Reshaping a nanobody against TusB

The starting design was a nanobody modelled against the sulfurtransferase complex subunit TusB from Shewanella, with its three binding loops resting on a helix and a neighbouring loop and strand. Structures and outcomes alike came from a prediction model, with nothing measured at the bench.

Target sequence: MILHHIQTSTMSDDALNTCLRYIHPTDSILLSSDAVNCLLQTQWQQRLANIKLFVLQDDLVARGLFERLMMLANKTASSFDIIDYSQFVEQSLLHDKVITW

Starting nanobody: QVQLQESGGGLVQPGSSLRLSCAASGFEDDDYLDHWVRQAPGKGPEWVSIITYTGGVTNYATSVKGRFSISRDNPSKTLYLQMNSLRPEDSAVYYCARSDYDDDGYYPDGGAFEYRGQGTQVTVSS

Modelled complex:
Amino acid sequence: MILHHIQTSTMSDDALNTCLRYIHPTDSILLSSDAVNCLLQTQWQQRLANIKLFVLQDDLVARGLFERLMMLANKTASSFDIIDYSQFVEQSLLHDKVITW
Amino acid sequence: QVQLQESGGGLVQPGSSLRLSCAASGFEDDDYLDHWVRQAPGKGPEWVSIITYTGGVTNYATSVKGRFSISRDNPSKTLYLQMNSLRPEDSAVYYCARSDYDDDGYYPDGGAFEYRGQGTQVTVSS
Repeated sequence: MILHHIQTSTMSDDALNTCLRYIHPTDSILLSSDAVNCLLQTQWQQRLANIKLFVLQDDLVARGLFERLMMLANKTASSFDIIDYSQFVEQSLLHDKVITW
Repeated sequence: QVQLQESGGGLVQPGSSLRLSCAASGFEDDDYLDHWVRQAPGKGPEWVSIITYTGGVTNYATSVKGRFSISRDNPSKTLYLQMNSLRPEDSAVYYCARSDYDDDGYYPDGGAFEYRGQGTQVTVSS
């Protein structure tokens, strides 16, 4: 069970696309830094819908995206966990390893 | 007319659990984000939790994370707050509230809210 850590925007590189090609059904994805922006696109919410997804709260707040993300997630019936740094550490320990893309 | 009514509060000992309910009427549920907010005597309102219509995304204030759980039952138009491991500092009047897409004042640290009820008192003391 691997935690896949994505830190870059889908507009800047292919990290998330590449991750999705190799991910296993039992794995999880953590979006942090600029990667949190991808969830503002409905197509990305749909593409990630069947994957266990974590989104770092501090990065949403720092970018002023929290309200927009909550409203979009409501409209798209999305499911994911918004977590803090303490919970990120906890998830890293619960997974067998972390891969940063 | 939109109405929200909280219930389930009471006087409990530290370490106890309570489940608050919020009955809603007079609106379409899928256009709003639902919240719990609390206010202790002499303090400003404190945001507690938020949930989407399907329950797919939730979040909590740091002070209650891990102890409180927000949920909803859409057929009965009821919002819940399960409060576990209650502490004296959780004592407050608890309110359910809604925000819509045009509310730019909302933020997890206690922004303004539309549509709140009369509240339900929770008191945690020995």

Numbering runs sequentially along each chain, without an antibody scheme. CDR2 supplied much of the interface: the binder's Val57 lay against the target's Met70, Phe80 and Ile82, while its Gly56 paired backbone to backbone with Phe80. In CDR1, Leu33 leaned on the target's Met70, Met71 and Asn74. CDR3 met the same helix through tyrosines, and framework Lys65 reached the target's Asp84 and Gln87. Each variant was built on the best design so far, called the reference.

The first variant was Y53I/G56S, in CDR2. Tyr53 had a backbone hydrogen bond to the target's Asn74, and Gly56 bonded to its Ser79 and Phe80. The pair scored below the starting design. No reliable pose emerged, but serine may have disturbed the backbone pairing, since glycine allows shapes that other residues adopt poorly.

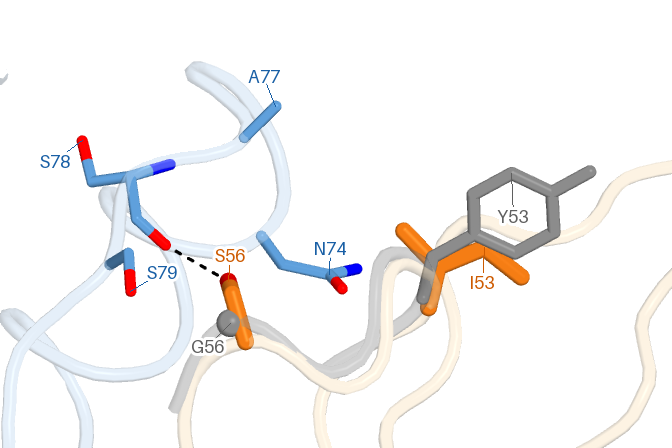
Y53I/G56S near the target's Asn74, Ala77 and Ser79, with old side chains gray, new ones orange and target residues blue. Here and below, any dashes link polar atoms that lie close in one sampled model; the discussion ignores those that don't recur across predictions.

Y101P/Y107F replaced two CDR3 tyrosines. Tyr101 had rested on the target's Met71 and Lys75, whereas Tyr107 only grazed its Glu67. This variant scored about level with the reference and was not kept. Pro101 brushed the helix and Phe107 found no lasting partner. The binder's Asp31 took over a backbone hydrogen bond to target Asn74 from Asp30, and its Asp102 gained a salt bridge to target Lys75 as Lys65 lost one to target Asp84. Gains and losses may have cancelled.

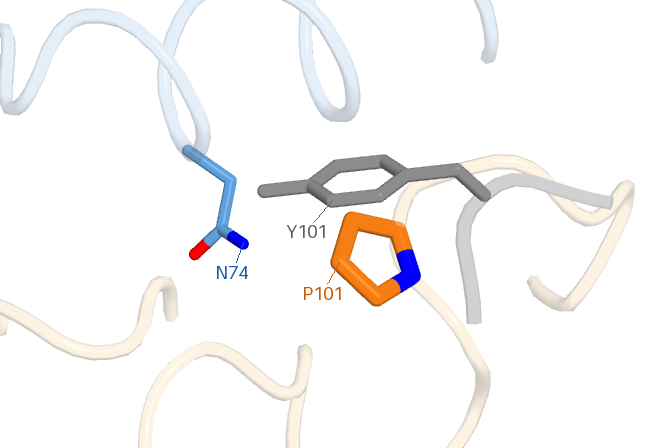
Y101P beside the target's Asn74.

V57M/N59S altered Val57, on its hydrophobic patch, and Asn59, which hydrogen-bonded to the target's Gln57 and lay against its Phe66 and Ile82. The result was expected to be a much weaker binder, and it could not be placed with confidence. Long, flexible methionine might have fitted the patch poorly, and serine might have been too short to preserve the asparagine's contacts.

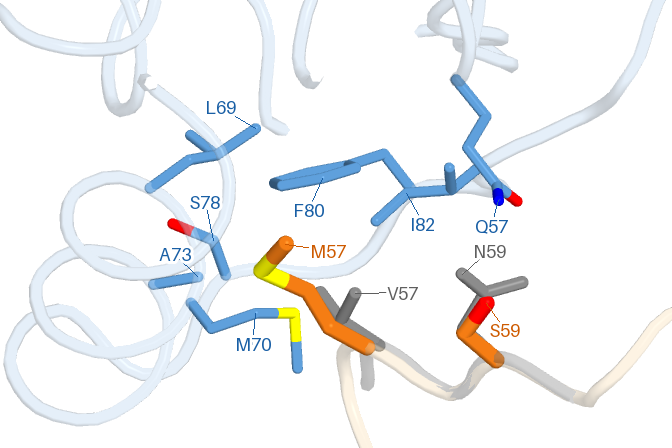
V57M/N59S among the target's Gln57, Met70, Phe80 and Ile82.

In V57W/Y107V, the same valine became tryptophan, while the tyrosine grazing target Glu67 became valine. This scored far below the reference. Its contacts were uncertain, though tryptophan's double ring was plausibly too bulky for the space around the target's Met70, Phe80 and Ile82.

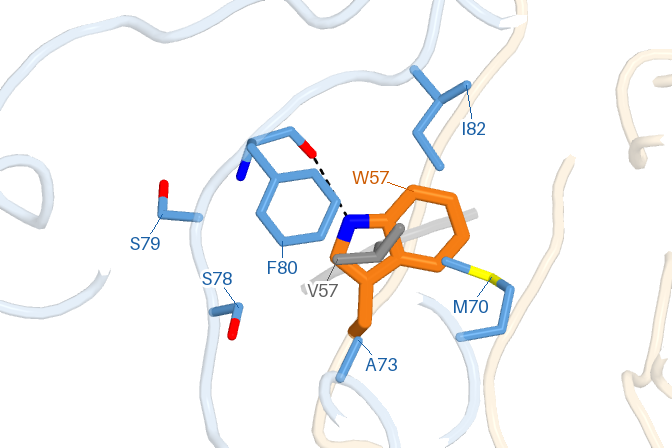
V57W with the target's Met70, Ala73, Phe80 and Ile82.

Y32F/D100G changed two residues with only glancing contacts, Tyr32 to the target's Asn74 and Asp100 to its Met71. Predicted binding was far weaker, with no dependable pose. Those slight contacts did not explain the drop. Losing a hydroxyl in CDR1 or adding a flexible glycine in CDR3 could have changed the loops' own shapes.

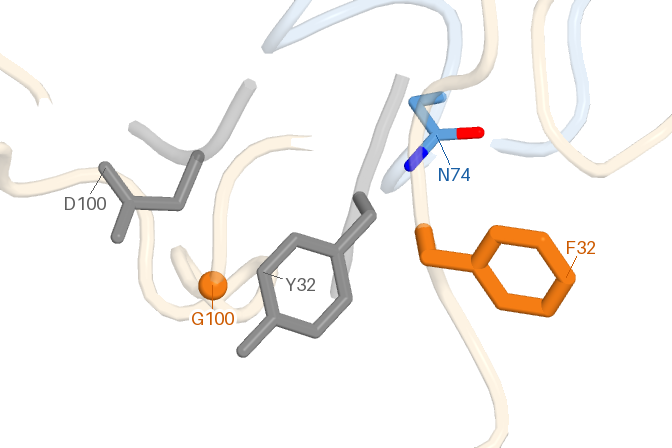
Y32F/D100G near the target's Asn74.

V57N/Y106D put asparagine at the valine's hydrophobic patch and aspartate in place of Tyr106, which had leaned on the target's Glu67. The variant fell far below the reference and lacked a convincing placement. An amide among nonpolar side chains would struggle to find hydrogen-bond partners, and an aspartate could repel Glu67, so either might have contributed.

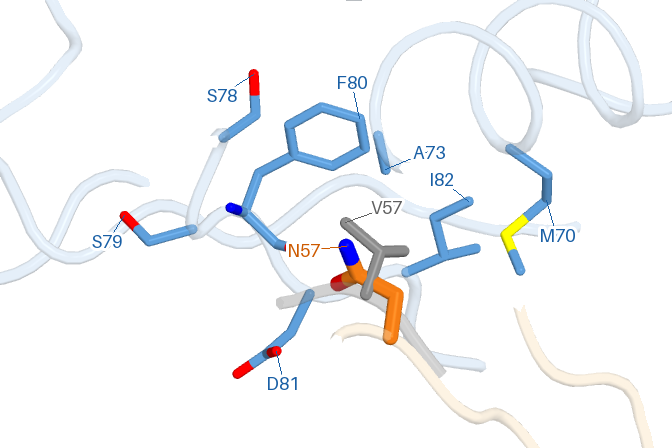
V57N with the target's Met70, Phe80 and Ile82.

Y53K/Y101P replaced the tyrosine whose backbone bonded to target Asn74 and the one lying on target Met71 and Lys75. It was expected to be a stronger binder and became the reference. Lys53 kept the backbone bond, and both it and Pro101 settled against Asn74. The binder's Asp31 replaced Asp30 as a hydrogen-bond partner of that asparagine, while Asn59 lost its bond to target Gln57 and Lys65 its salt bridge to target Asp84. Closer packing around Asn74 may have outweighed those losses, although neither replacement was tested alone.

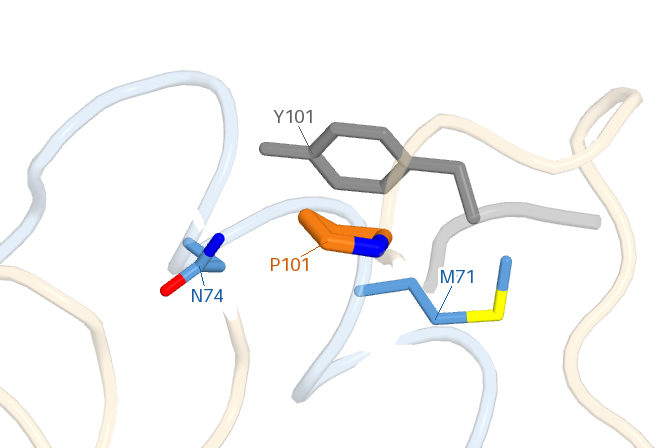
Y101P beside the target's Met71 and Asn74.

On this background came T52R/Y106W. Thr52 sat against the target's Asn74, and Tyr106 by now had no consistent partner. The pair scored far below the new reference, leaving no trustworthy contacts to inspect. A long, charged arginine may have crowded the helix where a small threonine had fitted, though the tryptophan could also have mattered.

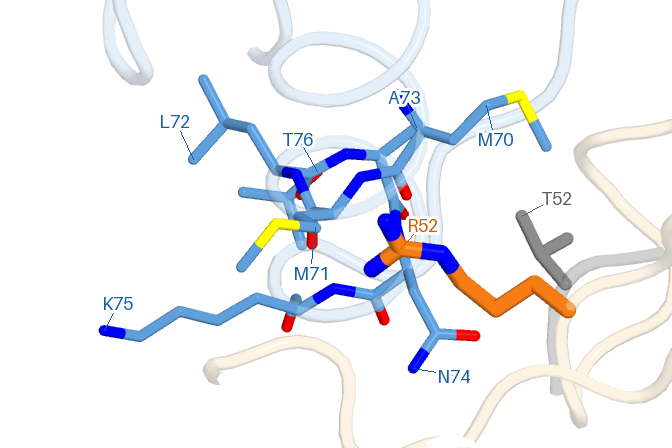
T52R alongside the target's Met70, Ala73 and Asn74.

G56E/T58V changed the glycine bonded to the target's Ser79 and Phe80, along with Thr58, which just reached its Ile82. A much weaker binder was predicted, and its position was unresolved. As with serine earlier, adding a side chain at position 56 may have hindered the close approach of the two backbones.

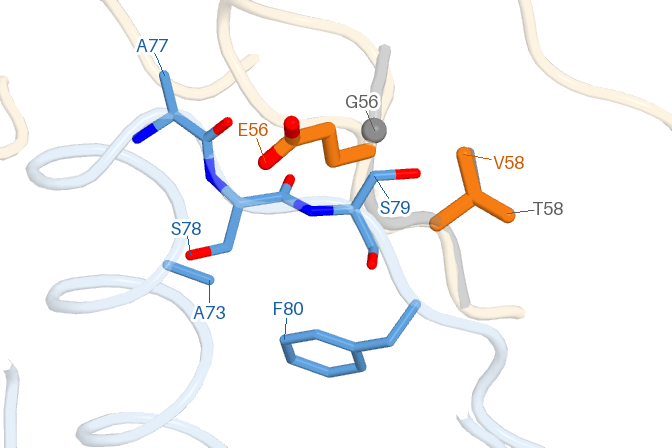
G56E/T58V near the target's Ser78, Ser79 and Phe80.

Y107F/P108R changed neighbours in CDR3. In the current reference, Tyr107 lay against the target's Glu67 and Pro108 only skimmed it. This variant scored above the reference and took its place. Phe107 and Arg108 each pressed against both Phe66 and Glu67 of the target. The binder's Asn59 regained its hydrogen bond to target Gln57, while Asp31 lost its bond to target Asn74. Wider coverage of the helix probably helped: both new side chains can lie against an aromatic ring, and a positive charge suits a nearby glutamate. Their separate contributions remained unknown.

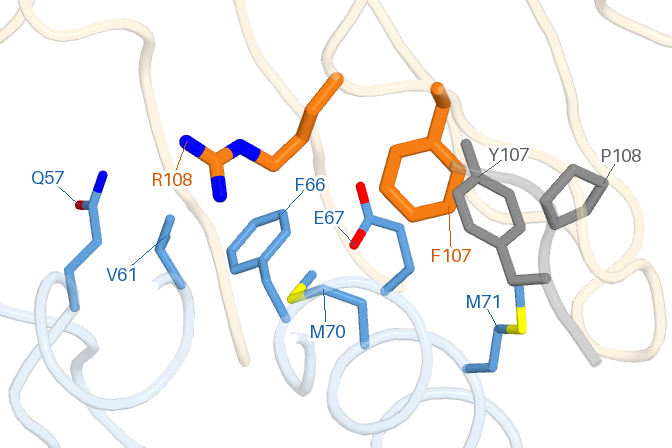
Y107F/P108R with the target's Phe66 and Glu67.

D29F/T58K replaced Asp29, which had no regular contact with the target, and Thr58, at the fringe of target Ile82. It scored far below the updated reference. Phe29 still found no partner, Lys58 still only brushed Ile82, and the binder's Asp31 gained a backbone hydrogen bond to target Asn74. The contacts offered no explanation for the loss.

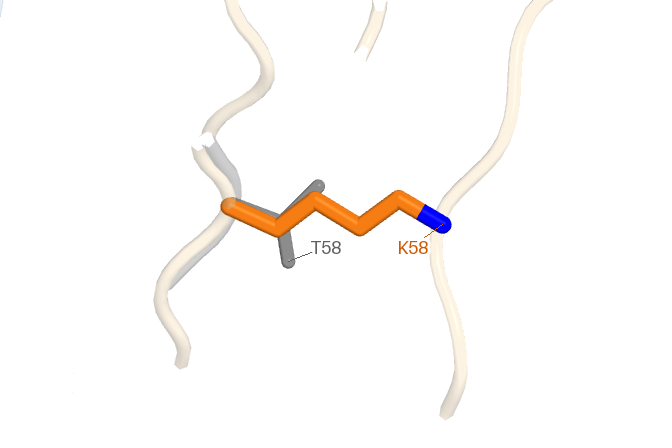
T58K, with no target residue near enough to draw.

Y106D/D109G moved an acidic side chain within CDR3, between two positions without steady target contacts. Predicted binding was essentially unchanged, and the reference stayed. Asp106 sat near the like charge of target Glu67, Gly109 remained unengaged, and the binder's Asn59 lost its packing against target Ile82. Tolerance of Asp106 here suggested that V57N had been the larger problem in V57N/Y106D, although the background differed.

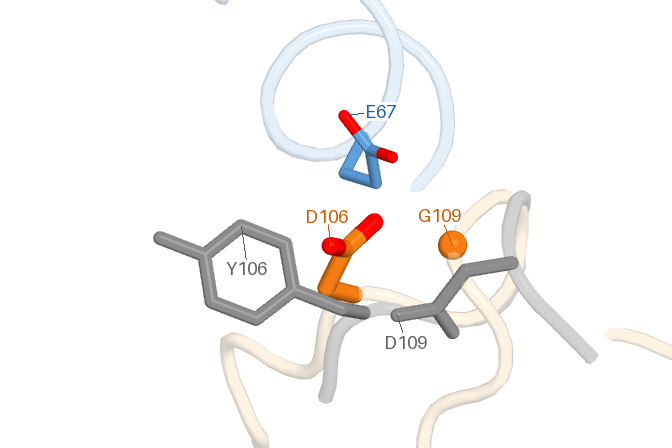
Y106D/D109G near the target's Glu67.

D29F/T54N combined a replacement of the unengaged Asp29 with one of Thr54, which rested on the target's Ala77. The variant was expected to be a far weaker binder and yielded no reliable pose. Asparagine lacks threonine's methyl group and might have suited the alanine less well, but Phe29 could equally have been responsible.

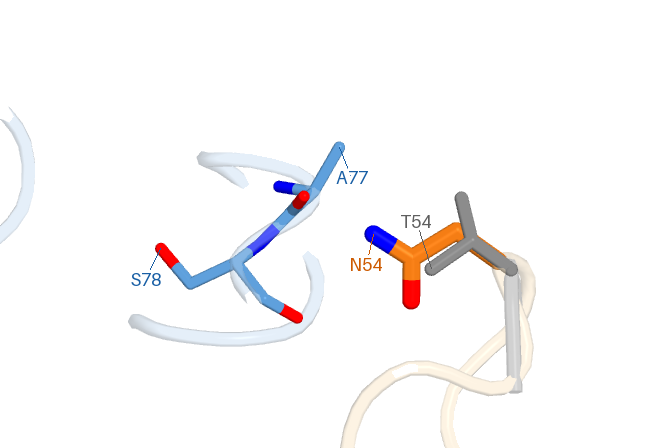
T54N beside the target's Ala77 and Ser78.

T54N/D109G again changed the threonine on target Ala77, this time with the noncontacting Asp109. It landed far below the reference. Asn54 still lay on Ala77 and even hydrogen-bonded to its backbone, but the binder's Arg108 lost its packing against target Phe66. Because D109G had been tolerated in another pairing, T54N was the likelier cause. An added hydrogen bond did not guarantee a better prediction.

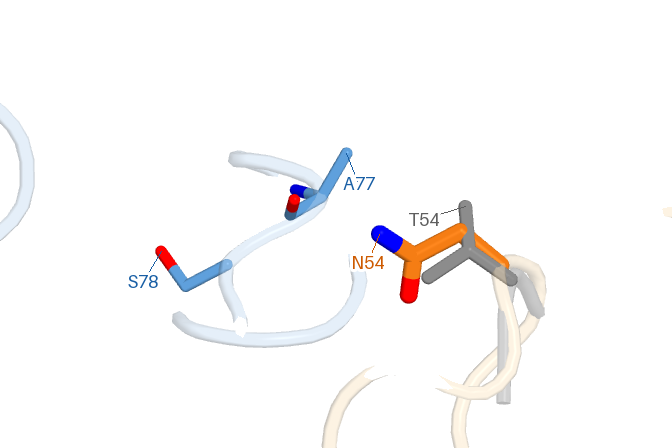
T54N with the target's Ala77 and Ser78.

D29F/D103S removed two aspartates, the unengaged Asp29 and Asp103, which lightly touched the target's Met71. It scored below the reference. Ser103 kept that light touch, Phe29 had no stable partner, and the binder's Asp31 gained a backbone bond to target Asn74, none of which explained the decline. Every variant containing D29F had lost ground, hinting at a cost to CDR1 itself, though that replacement was never isolated.

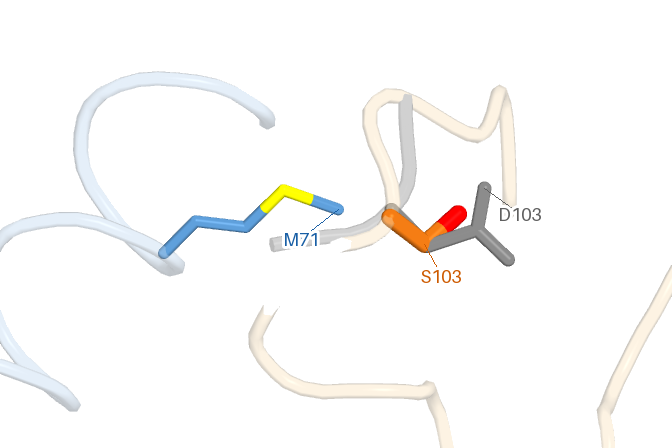
D103S near the target's Met71.

D31L/R108K changed Asp31, which skimmed the target's Asn74, and Arg108, which lay across its Phe66 and Glu67. Much weaker binding was predicted, without a confident placement. Lysine preserved the charge but lacked arginine's flat guanidinium group, which may have mattered against the ring. Leucine might also have been a poor neighbour for the polar Asn74.

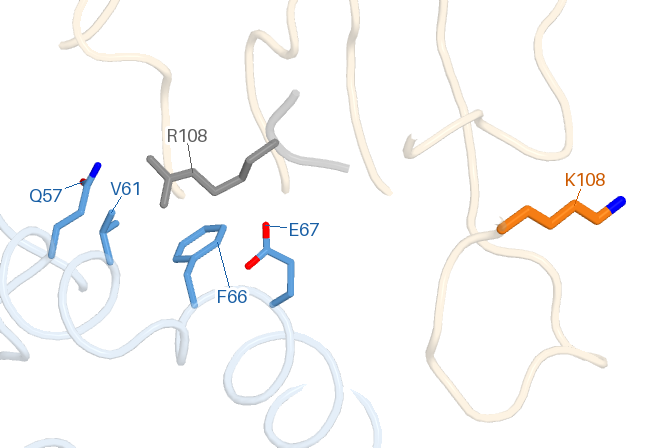
R108K with the target's Val61, Phe66 and Glu67.

The best design overall carried Y53K/Y101P/Y107F/P108R. It was expected to be a much stronger binder than the start, with moderate confidence in its modelled interface.

Final nanobody: QVQLQESGGGLVQPGSSLRLSCAASGFEDDDYLDHWVRQAPGKGPEWVSIITKTGGVTNYATSVKGRFSISRDNPSKTLYLQMNSLRPEDSAVYYCARSDPDDDGYFRDGGAFEYRGQGTQVTVSS

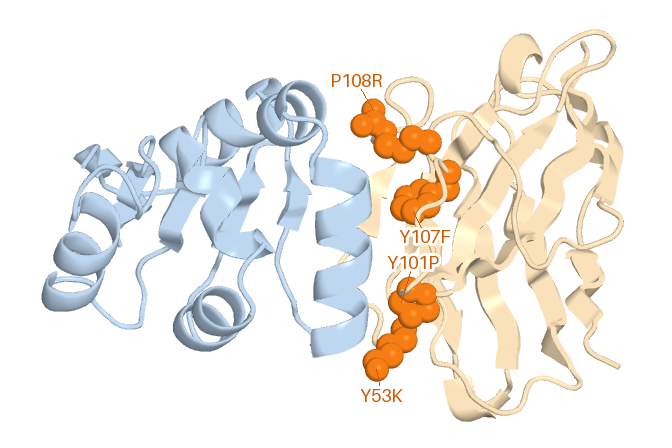
The final complex, with the target pale blue, the binder pale orange and side chains that differ from the start as orange spheres.

Against TusB, the predictions favored a compact CDR2: Gly56 for backbone bonds to the target's Ser79 and Phe80, a small branched Val57 on its Met70, Phe80 and Ile82, and threonines at 52 and 54 against its Asn74 and Ala77. The binder's hydrophobic Leu33 and Ile50, never varied, also covered target Met70, while Asn59 and Lys65 supplied hydrogen bonds to target Gln57 and Asp102 paired with target Lys75. The predicted gains came along the helix, with Lys53 and Pro101 together around target Asn74, and an aromatic Phe107 with Arg108 over target Phe66 and Glu67.

The predictions argued against larger or polar residues at binder position 57, side chains at 56, arginine at 52, asparagine at 54 and phenylalanine at 29. Since replacements always came in pairs, each of these cautions is an inference. They also showed that loop residues with little direct contact could not be assumed free to change.